Target, the addiction module toxin RelE: MTHRRQWRDYRTASGRRPLREYLLNLTDVDRAAVLDAMRAVAMDGLRAARHLRGEIWEVRATGENRIYRVLFAAEGRFGQVLLSLETFAKKSQKTPPGKVALAERRLREWRARGVAGGRES

Starting minibinder: QISEYAFKLYSKYIKELKKLAKKVKNGEKLSKVEKKLLKLYSKLVKQLNKEFLNEIFGDDDEEEEQ

Structure prediction before any mutation:
């Protein structure tokens, strides 16, 4: 049996959860669309997503008037930890390079905190 | 198992809700049945939305704050 994939979200040093906060502020329909797309990645793995650069992947969700994008990395020995790093909406443009860079920075921060917290020893 | 079936219903309800919302946005008049379905799907999506947000993101912080 394959390892179950589970989502986690990026947290700031103070413990804030900007991606969760972003989703809580969406309409019920748009939030549902994003959560459904994220679940599809948990069910089907990275083939339900698009590779962007390095370790950063993207899943898209069509809301009522916007296309939402979740940037994430697959962490853990078997890629079973889906770490959401940035969520945003754009009407019709490709993923901005600045968003990918932010996701990469957040991934480095997340990994560094895990090491500093003794989780990886 | 239960969360997988619940997500299937969630996806179905979102799809139906979008169809009805598009009719309203286009100025189409909803039938009495369609109005009832719009209310029902909205309630179900809202309830499942809360459950799935917690399931997908985990709720360590919410449990700790209680």
């Amino acid at each position: 049996m394959t390892h179950r994939r589970q989502w986690r979200d990026y947290r700031t040093a103070s413990g804030r959860r900007p991606l969760r906060e972003y989703l809580l502020n969406l309409t019920d329909v748009d939030r549902a669309a994003v959560l459904d797309a994220m679940r599809a990645v948990a069910m089907d793995g990275l083939r339900a997503a698009r590779h962007l650069r390095g370790e950063i992947w993207e899943v898209r969700a069509t809301g009522e008037n916007r296309i939402y994008r979740v940037l994430f990395a697959a962490e853990g020995r078997f890629g079973q930890v889906l770490l959401s790093l940035e969520t945003f909406a754009k009407k019709s443009q490709k993923t901005p390079p600045g968003k990918v860079a932010l996701a990469e920075r957040r991934l480095r921060e997340w990994r560094a905190r895990g090491v500093a917290g003794g989780r990886e020893s | 198992q239960i969360s997988e079936y619940a997500f299937k219903l969630y996806s179905k309800y979102i799809k139906e809700l979008k169809k009805l919302a598009k009719k309203v946005k286009n100025g189409e008049k909803l039938s009495k049945v369609e109005k009832k379905l719009l209310k029902l799907y909205s309630k179900l999506v809202k309830q499942l939305n809360k459950e799935f947000l917690n399931e997908i993101f985990g709720d360590d912080d919410e449990e700790e704050e209680q």

Every structure here is modeled, and every verdict on binding is predicted from a computed interface score rather than measured.

## Variant 1

What does K25Q/N49Y/D61Y do, with swaps in the binder's first helix, second helix and tail?

Prediction: It is inferior by the score, so the start remains the parent sequence. Neither design docks reliably, leaving no contacts to explain the difference.

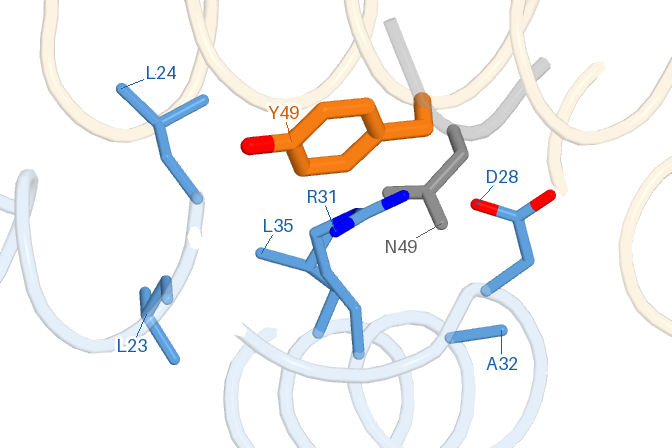
N49Y, with the old side chain gray, the new one orange, and target residues including Asp28, Arg31 and Leu35 blue. In every panel, a dashed line is a polar contact in that particular model; the text counts only contacts that most of the models share.

## Variant 2

How does D61E, in the tail, fare?

Prediction: The score is essentially unchanged, and the swap is dropped. The side chain lengthens but keeps its charge, and the binder's placement stays uncertain.

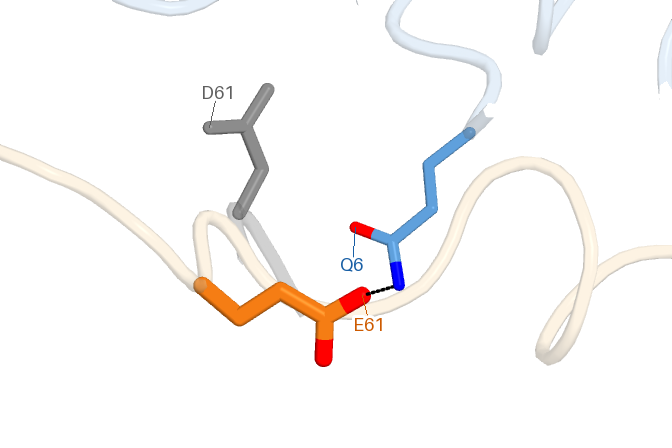
D61E near target Gln6, with the old binder laid onto the new pose.

## Variant 3

What about D59L, also in the tail?

Prediction: It is computed to be neutral and is not kept. With either an acid or a hydrophobic residue here, no dependable binding mode emerges.

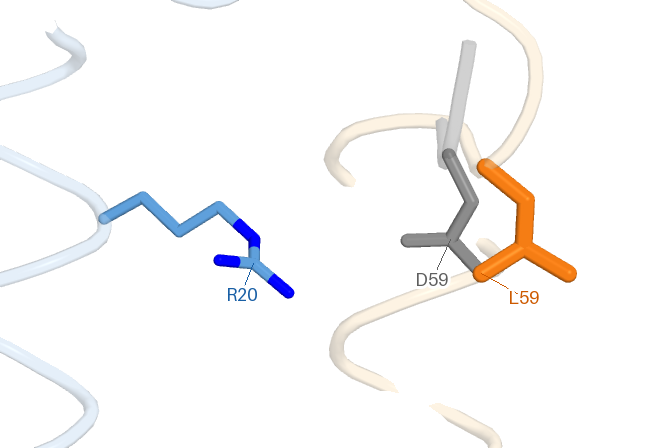
D59L with target Arg20.

## Variant 4

What follows from L53I, in the second helix?

Prediction: This variant is superior by the score and becomes the parent sequence. The binder now has a well-defined pose, its Ile53 resting against target Arg20, Leu23, Leu24, Arg31 and Leu35. Leucines and arginine stems offer a greasy surface. Since the swap preserves size, isoleucine's branching near the backbone probably fits that surface better.

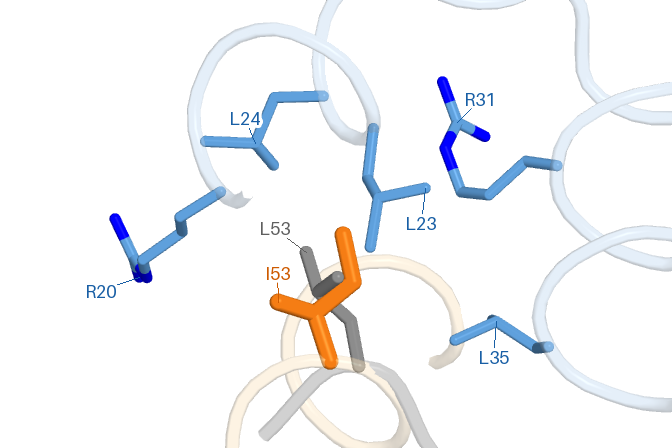
L53I among target Arg20, Leu23, Leu24, Arg31 and Leu35.

## Variant 5

How does I14V, in the first helix, compare?

Prediction: It is expected to hurt, so binder Ile14 stays. That residue lies against target Asp28 and Val29, whereas the valine variant cannot be placed reliably. At this stage the interface may be too marginal to spare a methyl group.

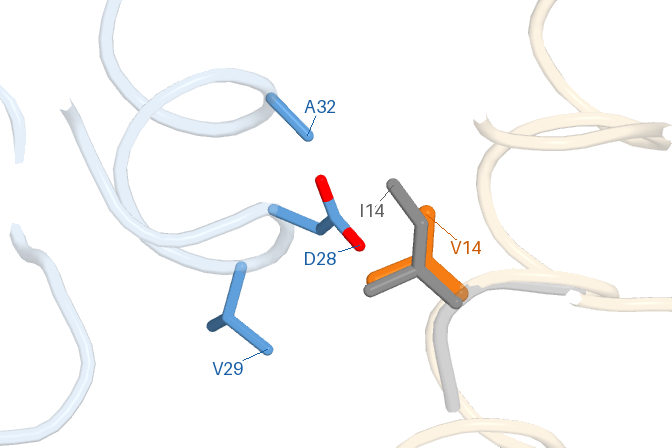
I14V near target Asp28, Val29 and Ala32, with the variant laid onto the earlier pose.

## Variant 6

What does L17K do, farther along that helix?

Prediction: The swap is computed to be favorable and joins the parent sequence. Binder Leu17 only grazes target Asp28, while lysine forms a salt bridge with it. Pairing opposite charges likely accounts for the gain.

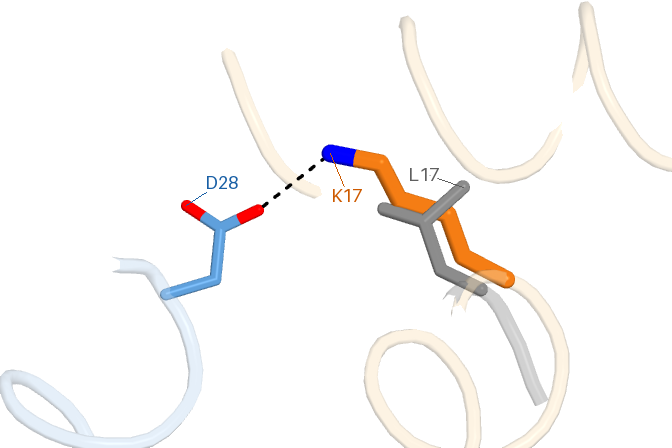
L17K beside target Asp28.

## Variant 7

What happens with D59P in the tail?

Prediction: It is computed to be unfavorable and is discarded. Binder Asp59 forms salt bridges with target Arg11 and Arg17, though it sits near the like-charged Asp9. Proline offers just a backbone hydrogen bond to Arg17. The lost bridges seem to outweigh both the relieved repulsion and added contact between binder Ile53 and target Leu35.

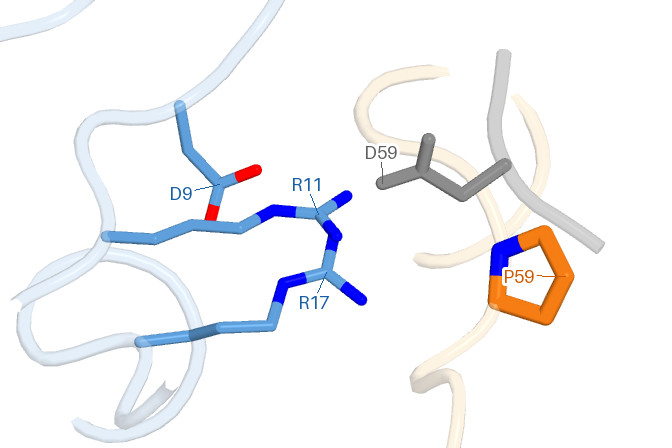
D59P with target Asp9, Arg11 and Arg17.

## Variant 8

How does K17I/N49Q/I56E, spanning both helices, fare?

Prediction: It is far inferior by the score and is dropped. No reliable pose survives. In the parent sequence, Lys17 pairs with target Asp28, Asn49 hydrogen-bonds to target Asp28 and Arg31, and Ile56 nestles against target Trp7, Leu35 and Met38. Removing a salt bridge and putting charge in a hydrophobic patch are plausible costs, but no swap can be singled out.

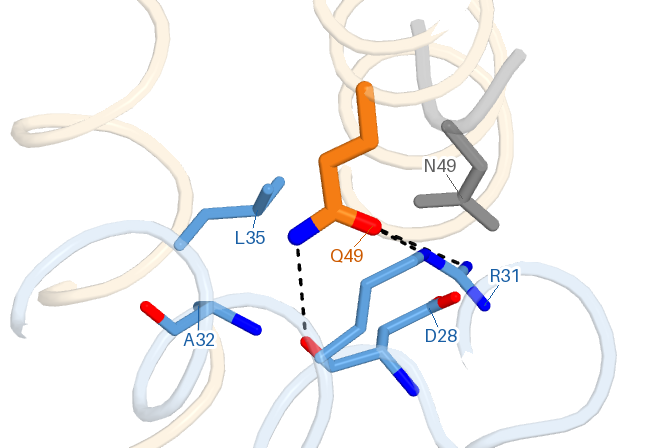
N49Q with target Asp28, Arg31, Ala32 and Leu35.

## Variant 9

What is the effect of I14A in the first helix?

Prediction: This swap is expected to hurt and is left behind. Alanine still touches target Asp28 and Val29, but binder Ile2 loses target Arg39 and binder Phe7 loses target Ala32. New contacts with target Glu64 and Leu35 apparently fail to compensate. The much smaller side chain may let the helix shift.

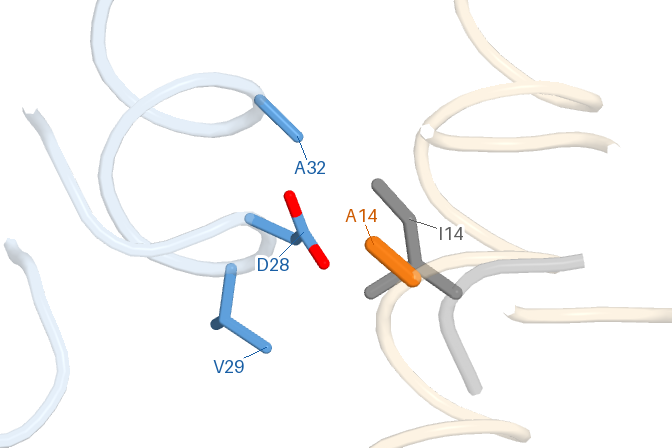
I14A with target Asp28, Val29 and Ala32.

## Variant 10

What does E4K do, early in the first helix?

Prediction: The score holds about level, and binder Glu4 stays. Either side chain merely brushes target Arg39, which may be why reversing the charge matters so little.

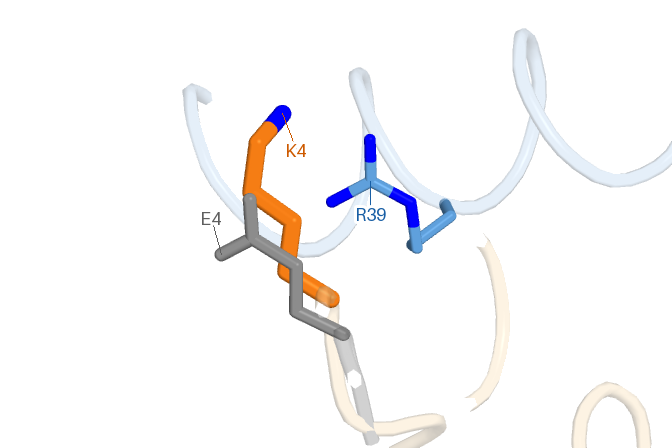
E4K near target Arg39.

## Variant 11

How about F7K, one turn along?

Prediction: The variant is inferior by the score and is set aside. Binder Phe7 covers target Ala32, Leu35, Asp36 and Arg39. Lysine retains only Arg39, bringing positive charges together, and binder Ile2 loses that arginine. Reduced packing and repulsion probably both contribute.

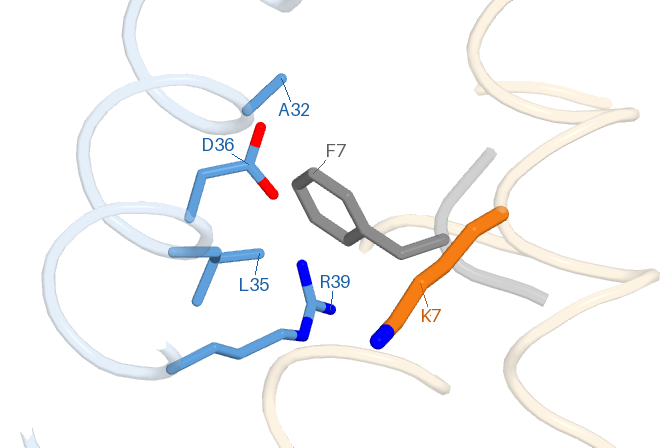
F7K with target Ala32, Leu35, Asp36 and Arg39.

## Variant 12

What comes of S11K, in the same helix?

Prediction: It is expected to help and is carried forward. Binder Ser11 has no lasting partner, whereas lysine reaches target Asp36 to form a salt bridge. Length and positive charge both appear to suit this spot.

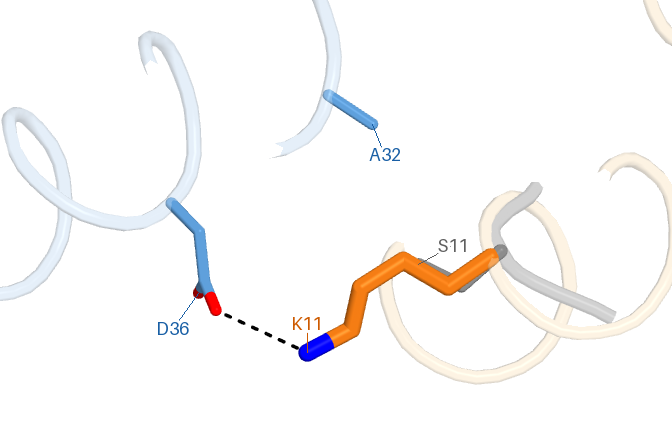
S11K with target Ala32 and Asp36.

## Variant 13

How does I14V fare in the current parent sequence?

Prediction: It is computed to be neutral, and binder Ile14 is retained. Valine preserves the contacts with target Asp28 and Val29. The same swap is unfavorable in variant 5, so the salt bridges since added by binder Lys11 and Lys17 may make a small loss of bulk tolerable.

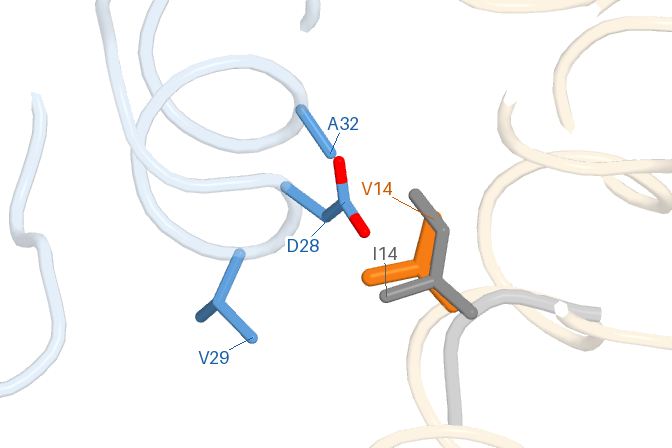
I14V with target Asp28, Val29 and Ala32.

## Variant 14

What does E55D do in the second helix?

Prediction: It makes no appreciable difference to the score and is not adopted. Both acids only skim target Gln6, and a new hydrogen bond from binder Gln1 to that residue brings no evident benefit.

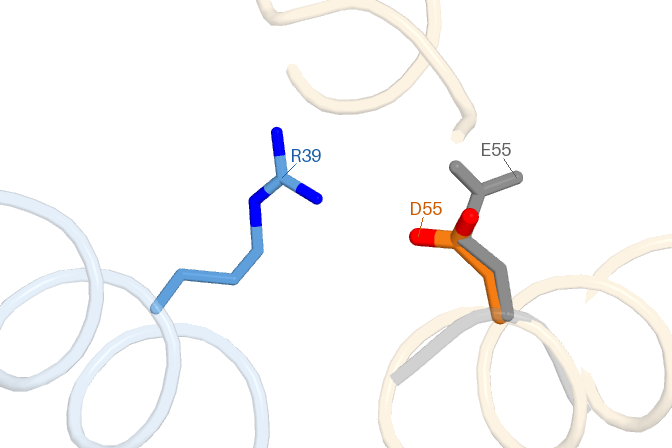
E55D with target Arg39.

## Variant 15

And N54Q, next door?

Prediction: The swap is computed to be unfavorable, so binder Asn54 stays. Its hydrogen bond to target Arg20 disappears with glutamine, as does binder Ile53's contact with that arginine. The longer side chain probably carries the amide out of position.

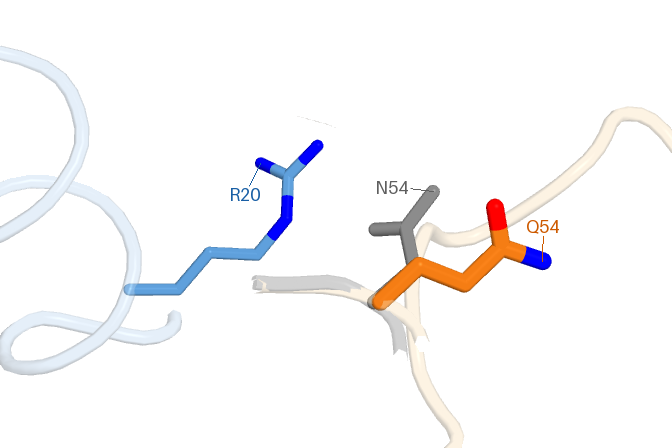
N54Q near target Arg20.

## Variant 16

What results from E4D/A21S/N49S, across both helices?

Prediction: Superior by the score, this variant becomes the parent sequence. Binder Asp4 forms a salt bridge with target Arg39, which glutamate scarcely touches. Binder Ser49 keeps asparagine's hydrogen bond and packing with target Arg31 but gives up the bond to Asp28. Binder position 21 has no steady partner before or after. The new bridge may drive the gain, though the swaps are not tested separately.

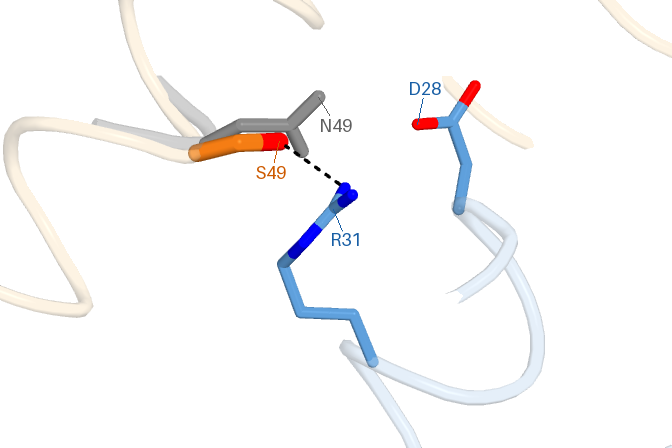
N49S with target Asp28 and Arg31.

## Variant 17

How does I53F, in the second helix, compare?

Prediction: It is expected to hurt greatly and is rejected. Phenylalanine still meets target Arg20, Leu23 and Leu24 but loses Arg31. Binder Ile2, Phe7 and Ser49 also lose packing contacts, while binder Asp4, Lys11 and Lys18 gain some. Such scattered changes suggest that the ring is too bulky and displaces the binder.

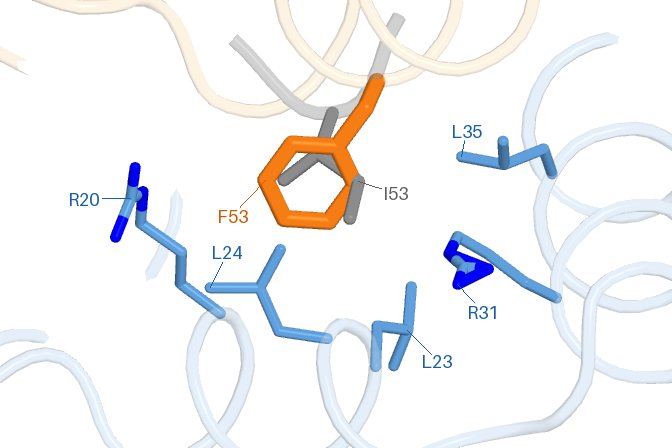
I53F among target Arg20, Leu23, Leu24, Arg31 and Leu35.

## Variant 18

What happens with S49Q, a turn earlier?

Prediction: It is inferior by the score, and binder Ser49 stays. Like serine, glutamine hydrogen-bonds to target Arg31 and lies against it, so local contacts do not explain the result. Elsewhere, binder Ile2 leaves target Arg39, and binder Asn54 and Ile56 lose hydrogen bonds to target Arg20 and Gln6. Those losses may outweigh a new backbone bond from binder Phe57 to target Arg17.

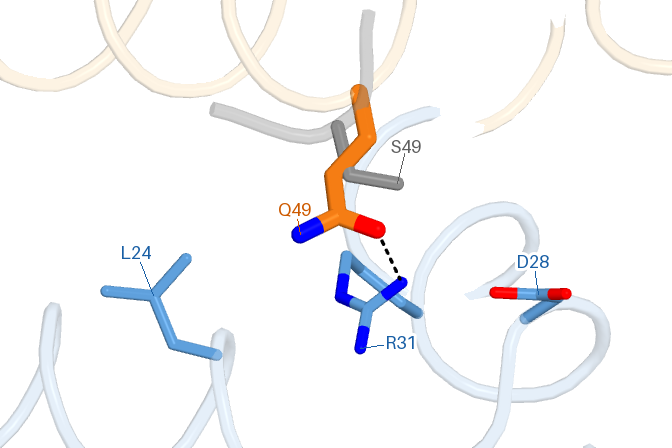
S49Q with target Leu24, Asp28 and Arg31.

## The final design

Variant 16 is the best overall. It carries E4D/S11K/L17K/A21S/N49S/L53I, is far superior to the start by the score, and has a confidently predicted interface.

Final sequence: QISDYAFKLYKKYIKEKKKLSKKVKNGEKLSKVEKKLLKLYSKLVKQLSKEFINEIFGDDDEEEEQ

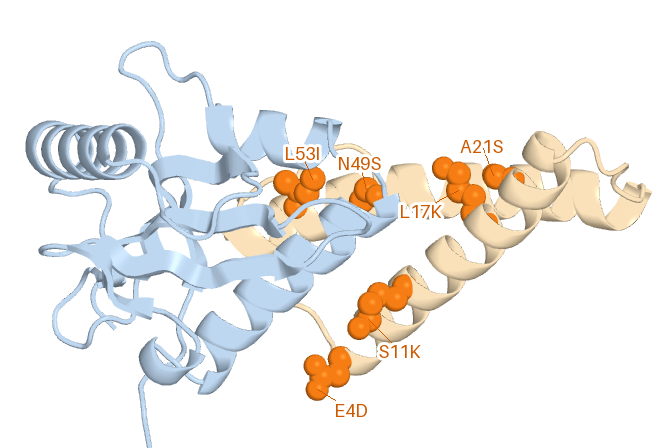
The final complex, with the target pale blue, the binder pale orange, and side chains that differ from the start as orange spheres.

## What does RelE want from a binder?

The predictions favor a closely fitted hydrophobic center. Binder position 53 prefers isoleucine to leucine or phenylalanine against target Leu23 and Leu24. Nearby, binder Ile56 and Phe57 cover target Trp7 and Met38. On the first helix, binder Phe7 lies over target Ala32 and Leu35, and binder Ile14 meets target Asp28 and Val29, with valine tolerated only in the later background.

Around that center, they favor complementary charges: binder Lys11 and Lys17 for target Asp36 and Asp28, binder Lys18 for target Glu64, binder Asp4 for target Arg39, and binder Asp59 for target Arg11, Arg17 and Arg20. Single swaps support binder positions 11, 17 and 59 most directly. Short polar side chains, binder Ser49 and Asn54, supply hydrogen bonds to target Arg31 and Arg20.

In the binder, the predictions argue against lysine at 7, alanine at 14, glutamine at 49 or 54, a bulky ring at 53 and proline at 59. An acid at 56 is also suspect, though it is tried only alongside other swaps.